Changes to a minibinder against a ZU5 domain-containing protein

The target was a ZU5 domain-containing protein from Myxococcales.

Target sequence: MHAARTALAALVLAATAATGCDLAADRIGPEGGVVISDDGRMALEIPAGALDEAVEITIEVTEGPEGAMAPLYVIEPMGLTFTRPTALVFDYDDEALGGHEPGSLQMVAHRELDWAYLADKKVDAEDQTLTASLMALSPVTVIVED

Starting binder sequence: SEQEKMNKGLRRIYRKIRKAVEKEVREFLEEDYGDELSEEEIEEILDEVRKALKNIMQAIVKLFGEWLAKRNQ

Folding the sequences together gives this model.
């Protein structure tokens, strides 16, 4: 059992290292796609037609502001505007909620001087996801509002 | 849409795989190398694993998106 689990883990590590080269998977064009944060918890889903040309988009994980329920996700290139709404999907994990209800979570984007709530909030408790809409790239995080 | 449904399914699979891989790699490192690796060093290794897994998932979504586009021509 332990040896088999160790072999599986080593195989997965080798496979992930091999695929880390030359995929250009973070280059998103008019066909749309998905960009995932470095911690795997935040996804930006970009529908077809939201972009006119290919752009490299990344989501970096940085320290979240005091009281936040998630890291601060820095999405580059900042200020990129879509012609159709995109979706941000966050894996909130029930254990990390500290007893707060998933419905109290809000996805917020940093504007020039303040935070703004992202529109079209949806919680899917089966998947443990918080979804919101985004029209322009900006830093985002998750907060609790009781 | 068909793309949104496919992406949701892929995201569910990705989440399960990510959590399973994190668990197995952490257990391996703690059990077999716990005397040599600090908690910080283990987290650094896990960070690289997470990055690799997300790159794979992004590529899979891109390939399936391309396949859907061809199928619908």
């Amino acid at each position: 059992m332990h040896a088999a689990r160790t072999a599986l883990a080593a195989l997965v590590l080798a496979a992930t290292a091999a695929t880390g080269c030359d995929l250009a998977a973070d280059r998103i064009g008019p066909e749309g796609g998905v960009v995932i944060s470095d911690d795997g918890r935040m996804a930006l889903e970009i529908p077809a037609g939201a972009l006119d040309e290919a752009v490299e988009i990344t989501i970096e994980v940085t320290e979240g502001p005091e009281g936040a329920m998630a890291p601060l996700y820095v999405i580059e290139p900042m200020g990129l505007t879509f012609t159709r709404p995109t979706a941000l999907v966050f894996d909130y994990d029930d254990e990390a909620l500290g007893g707060h209800e998933p419905g109290s979570l809000q996805m917020v984007a940093h504007r020039e001087l303040d935070w703004a709530y992202l529109a079209d909030k949806k919680v899917d408790a089966e998947d443990q996801t918080l979804t919101a809409s985004l029209m322009a790239l900006s830093p985002v995080t998750v907060i609790v509002e009781d | 849409s068909e793309q949104e449904k496919m992406n949701k399914g892929l995201r569910r699979i990705y989440r399960k795989i990510r959590k399973a891989v994190e668990k197995e790699v952490r257990e391996f490192l703690e059990e077999d190398y716990g005397d040599e690796l600090s908690e910080e060093e283990i987290e650094e290794i896990l960070d690289e694993v997470r990055k690799a897994l997300k790159n794979i998932m992004q590529a899979i979504v891109k390939l399936f998106g391309e396949w859907l586009a061809k199928r619908n021509q």

All structures and binding effects here were computed, not measured, and may be mistaken.

Round 1. The first change was R15K, in the binder's first helix, where Arg15 formed a salt bridge with the target's Asp91 and a hydrogen bond with its Gln128. The variant ranked better and became the template for further changes. Lysine kept the salt bridge and, in a shifted pose, traded Gln128 for the backbone of target Asp127. The smaller side chain may have fitted this acidic patch more easily.

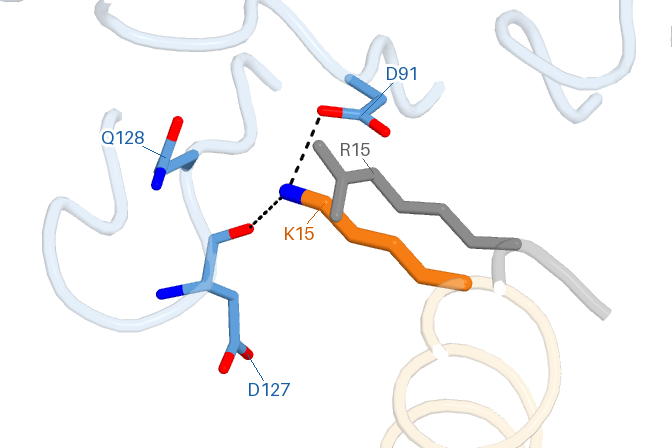
R15K, with the old side chain in gray, the new one in orange, and target residues Asp91, Asp127 and Gln128 in blue. Throughout, dashed lines are the polar contacts of just the one model drawn; the discussion ignores those that don't recur across predictions.

Round 2. In the binder's second helix, M57I replaced a methionine resting on the target's Ile36. Predicted affinity was lower, so methionine stayed. Isoleucine reached the same partner, and the contacts did not explain the loss, though a stiffer, β-branched residue may have suited the helix less well.

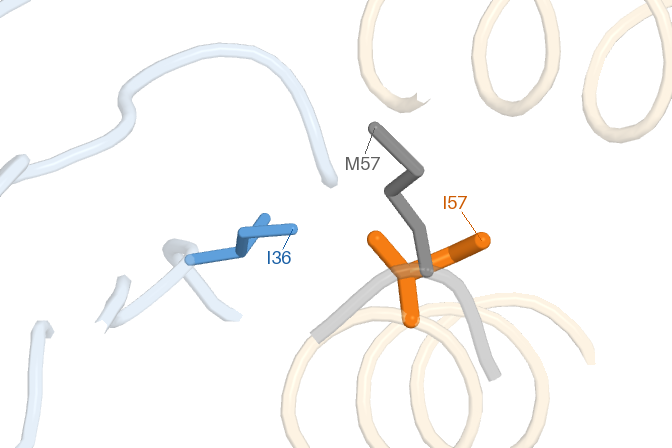
M57I beside the target's Ile36.

Round 3. N7R altered a first-helix asparagine that only grazed the target's Glu45. This was predicted to be beneficial and was carried forward. Arg7 formed a salt bridge with Glu45 and lay against target Val34, suggesting that its length and charge let it engage strands that asparagine could hardly reach.

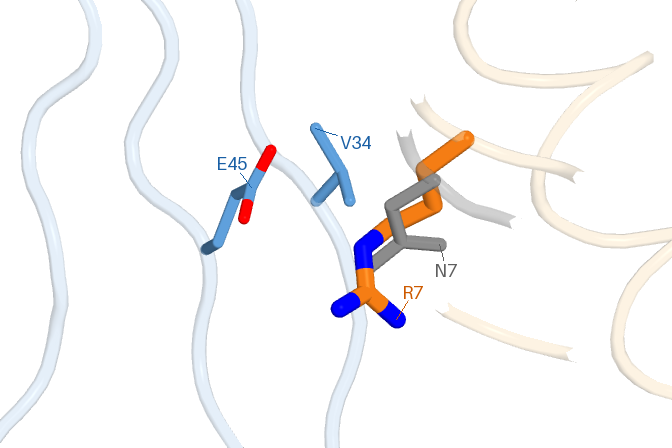
N7R with the target's Val34 and Glu45.

Round 4. R18K and K62R came together. Binder Arg18, in the first helix, paired with target Asp91 and hydrogen-bonded to the backbone of target Gly40, while Lys62, in the second, bonded to the backbone of target Ala24. The pair ranked far worse and was dropped. The pose shifted and all three polar links disappeared, leaving Lys18 against Gly40 and Arg62 brushing target Arg27. Conserving charge was apparently not enough, though neither change could be blamed alone.

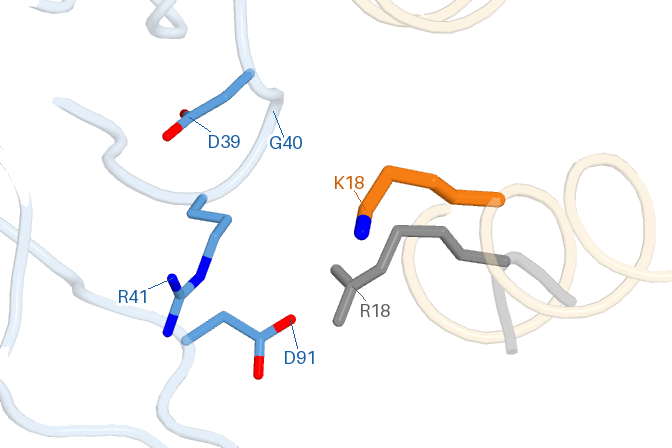
R18K among target residues Asp39, Gly40, Arg41 and Asp91.

Round 5. K19R was combined with Q58A. On the binder's first helix, Lys19 made a salt bridge with target Asp93; on its second, Gln58 lay across target Val35 and Ile36 and hydrogen-bonded to the latter's backbone. Predicted affinity was far lower, and the template stood. Arg19 kept its bridge, but Ala58 scarcely reached the target, and binder Lys15 lost its bridge to target Asp91. Removing glutamine's hold on the strand seemed the likeliest cause, although it was not tested separately.

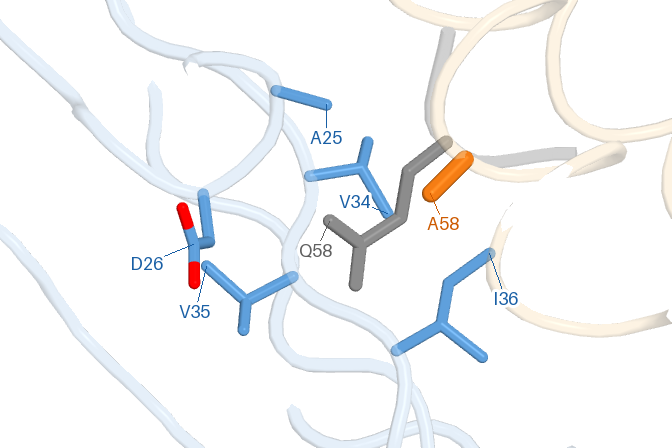
Q58A with the target's Ala25, Asp26, Val34, Val35 and Ile36.

Round 6. K62D reversed the charge of the lysine that bonded to the backbone of target Ala24. The change was predicted to be harmful and was discarded. Asp62 only skimmed target Val34, and as the pose moved, binder Arg18 left target Gly40 and binder Lys51 left target Asp38. A short acid cannot donate lysine's hydrogen bond and was probably a poor match for so acidic a target.

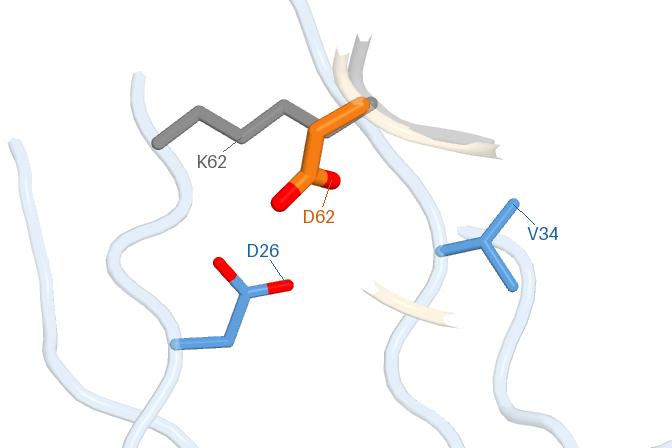
K62D near target Asp26 and Val34, with the old binder laid onto the new pose.

Round 7. Binder Lys8, in the first helix, formed salt bridges with the target's Asp124 and Asp127, and K8V put a small hydrophobic residue there. The design ranked worse, so lysine remained. In a shifted pose, valine made only glancing contact with Asp127. It likely lacked both the reach and the charge that these carboxylates favored.

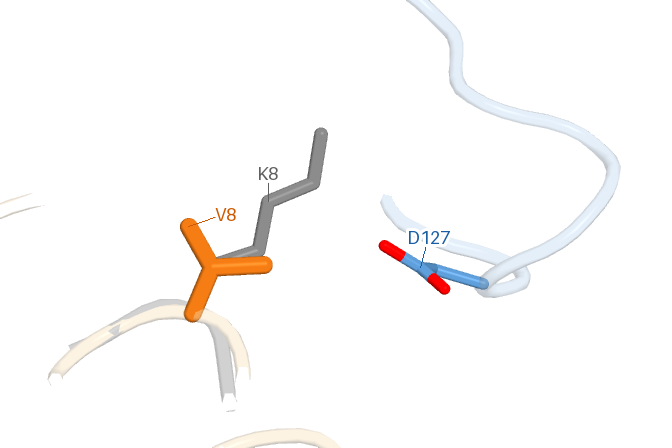
K8V near target Asp127, with the old binder superimposed on the new pose.

Round 8. E41I and N55V changed two second-helix residues, neither in lasting contact with the target. Together they were predicted to be deleterious, and neither was kept. Ile41 still had no steady partner, Val55 met target Leu23, and binder Lys62 lost its backbone hydrogen bond. Placing β-branched, hydrophobic residues at formerly polar helix positions may have cost more than the new packing returned.

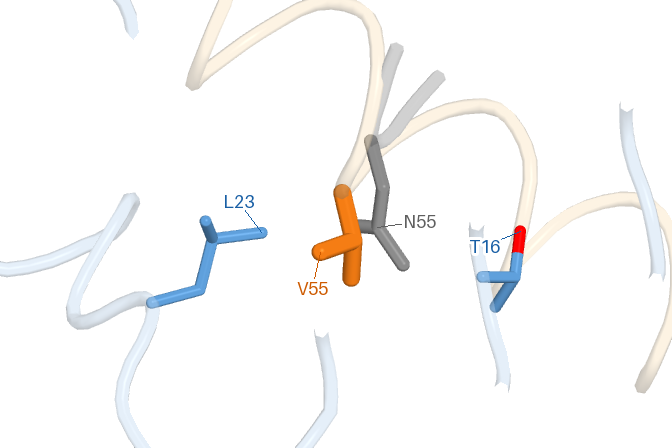
N55V with the target's Thr16 and Leu23.

Round 9. R7D put an acid in place of the arginine that touched target Val34 and paired with target Glu45. Predicted affinity was lower, and the template kept Arg7. Aspartate lost both contacts and set its negative charge near Glu45, presumably turning an attraction into a repulsion.

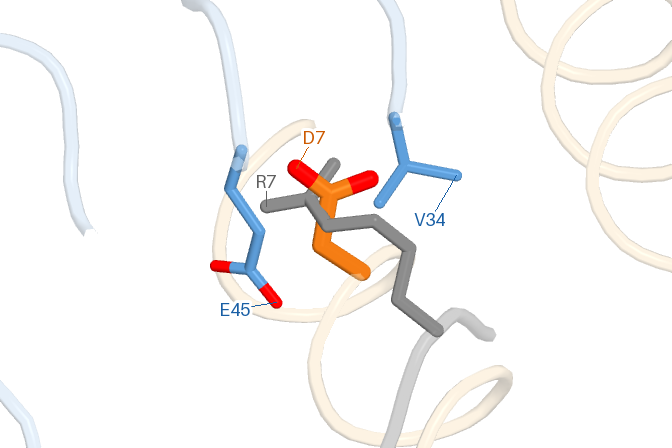
R7D with the target's Val34 and Glu45.

Round 10. K54N and K62E replaced two second-helix lysines. Lys54 ran along the target's Ile36, Ser37 and Asp38, bonding to the Ile36 backbone and pairing with Asp38, while Lys62 held the backbone of target Ala24. This variant ranked far worse and was set aside. Asn54 still touched Ile36 and bonded to the Ser37 backbone, but the salt bridge was gone, and Glu62 sat near target Glu31. Lost attraction and added repulsion may both have contributed.

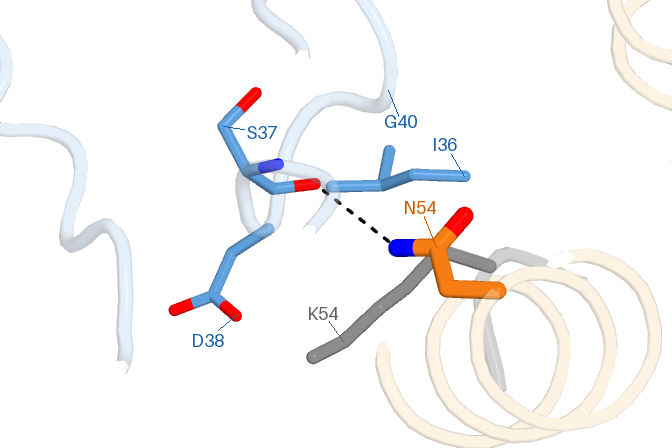
K54N beside target residues Ile36, Ser37, Asp38 and Gly40.

Round 11. R50Q and N55A also fell in the second helix, where Arg50 leaned on target Asp39 and Asn55 had no stable partner. The combination was predicted to be neutral, and the template was unchanged. Gln50 barely reached target Asp38 and Asp39, Ala55 settled against target Thr19, and binder Lys15 lost its salt bridge. Small gains and losses may have cancelled.

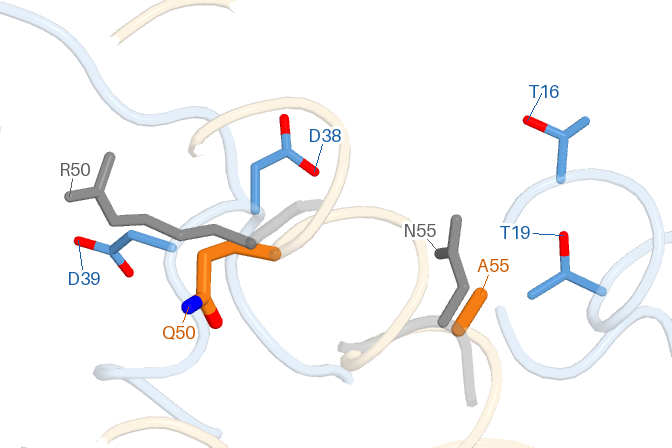
R50Q and N55A with the target's Thr16, Thr19, Asp38 and Asp39.

Round 12. Q58F substituted an aromatic ring for the glutamine that lay on target Val35 and Ile36 and bonded to the Ile36 backbone. It ranked far worse and was rejected. The complex could not be modelled with confidence, so its contacts were unknown. Phenylalanine, like alanine in round 5, lacks a hydrogen-bonding side chain, which suggested that the amide mattered here.

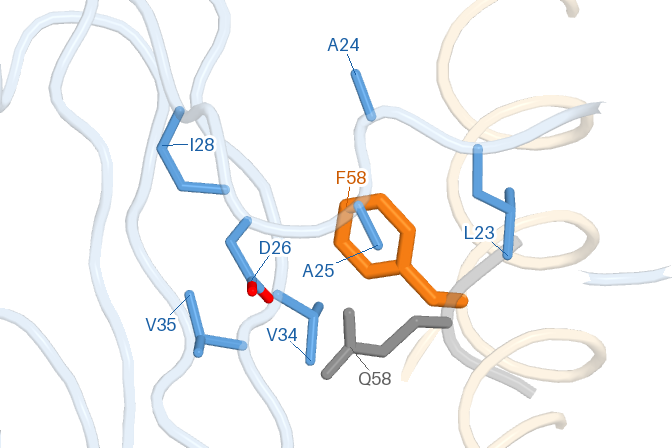
Q58F with target residues including Ala25, Asp26, Val34 and Val35.

Round 13. Back in the first helix, R12H replaced an arginine that lay against target Asp127 and formed a salt bridge with it. With predicted affinity lower, the change was not adopted. His12 made only a hydrogen bond to Asp127, and a shorter, mostly uncharged side chain was probably a weaker partner for this acidic loop.

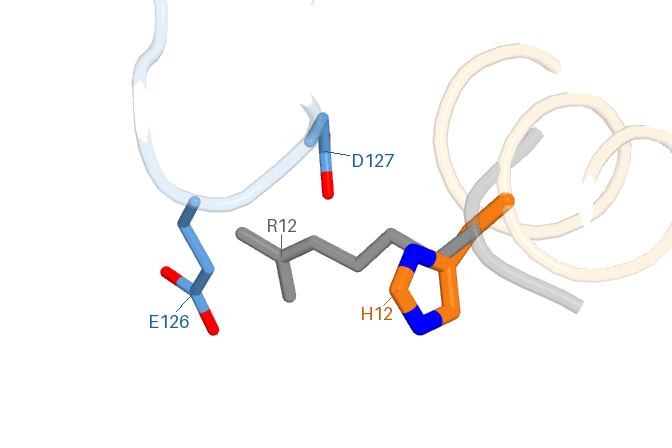
R12H beside the target's Glu126 and Asp127.

Round 14. Y14N and V61F changed one residue in each helix: binder Tyr14 rested on target Gly40, and binder Val61 on target Val34. The pair ranked better, and both entered the template. Asn14 hydrogen-bonded to the Gly40 backbone, while Phe61 covered target Val34 and Ile36. Elsewhere in the binder, Met57 left Ile36, and Arg18 and Lys62 lost their bonds to the target backbone. Broader hydrophobic cover, the new polar link, or both may have outweighed those losses.

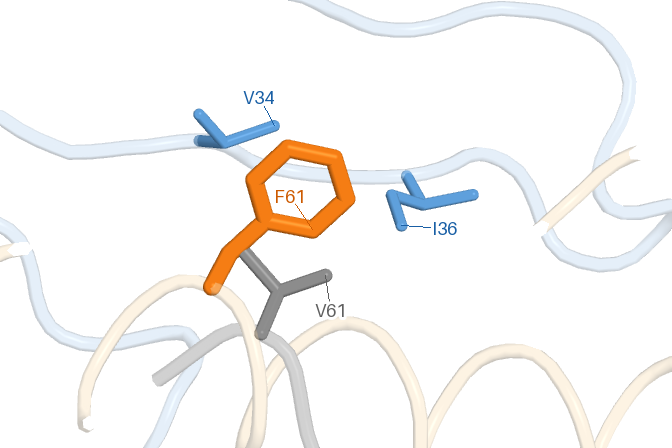
V61F with the target's Val34 and Ile36.

Round 15. R7L and K15Y removed two positive charges from the first helix. In this template, Arg7 lay against target Val34 and Glu45, while Lys15 touched target Asp91 and bonded to the backbone of target Asp127. The changes were predicted to be harmless but brought no gain and were not kept. Leu7 only grazed Val34 and Glu45, as Tyr15 did Asp91. Neither old residue still made a salt bridge, which may explain the tolerance.

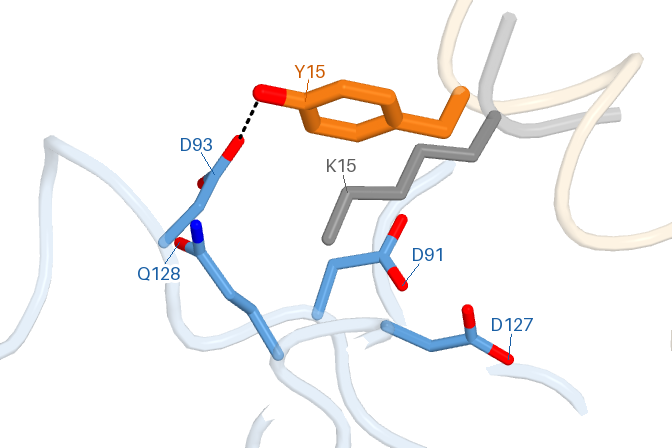
K15Y among target residues Asp91, Asp93, Asp127 and Gln128.

Round 16. A52V enlarged a second-helix alanine in faint contact with the target's Thr19. The design ranked about the same, and alanine stayed. Valine sat more fully against Thr19, but this small addition on the target's helix apparently counted for little.

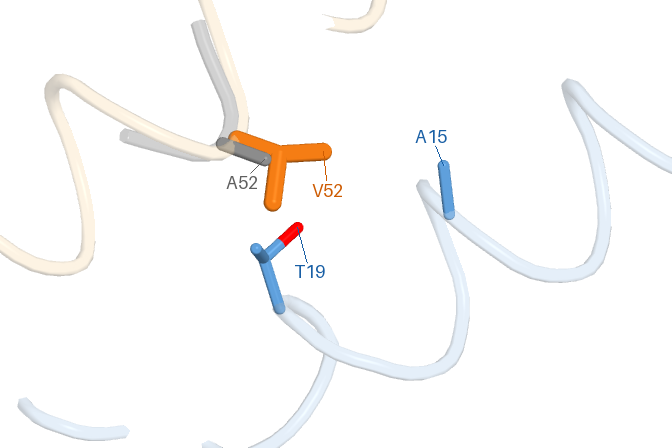
A52V with the target's Ala15 and Thr19.

The best design overall was the template from round 14, carrying N7R, Y14N, R15K and V61F. It ranked far better than the start, and its interface was predicted with confidence.

Final binder sequence: SEQEKMRKGLRRINKKIRKAVEKEVREFLEEDYGDELSEEEIEEILDEVRKALKNIMQAIFKLFGEWLAKRNQ

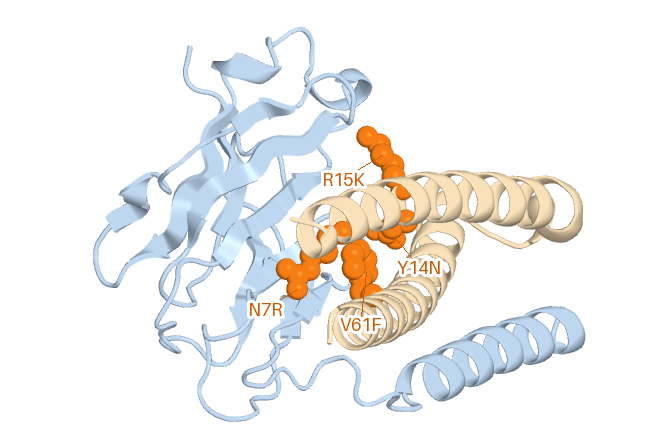
The final complex, with the target in pale blue, the binder in pale orange, and side chains that differ from the start as orange spheres.

The predictions favored a first helix that presented long, positive side chains to the target's acids. Binder Lys8 and Arg12, facing target Asp124 and Asp127, each did better than the replacement tried. Binder Arg11, Arg18 and Lys19 paired with target Glu45, Asp91 and Asp93 respectively, though none was changed alone. Arginine was preferred to asparagine or aspartate at position 7, and lysine to arginine at 15, although the final template tolerated losing both charges together.

On the second helix, the predictions favored Gln58 bonded to the backbone of target Ile36 and, on the evidence of a double change, Lys54 reaching target Asp38. An aromatic residue at binder position 61, over target Val34 and Ile36, was favored jointly with a small hydrogen-bonding residue at 14. The things to avoid were acids at binder positions 7 and 62, loss of the amide at 58, isoleucine at 57, and any assumption that lysine and arginine were interchangeable. Extra hydrophobic contact from positions 52 and 55 brought no predicted gain in the designs tried.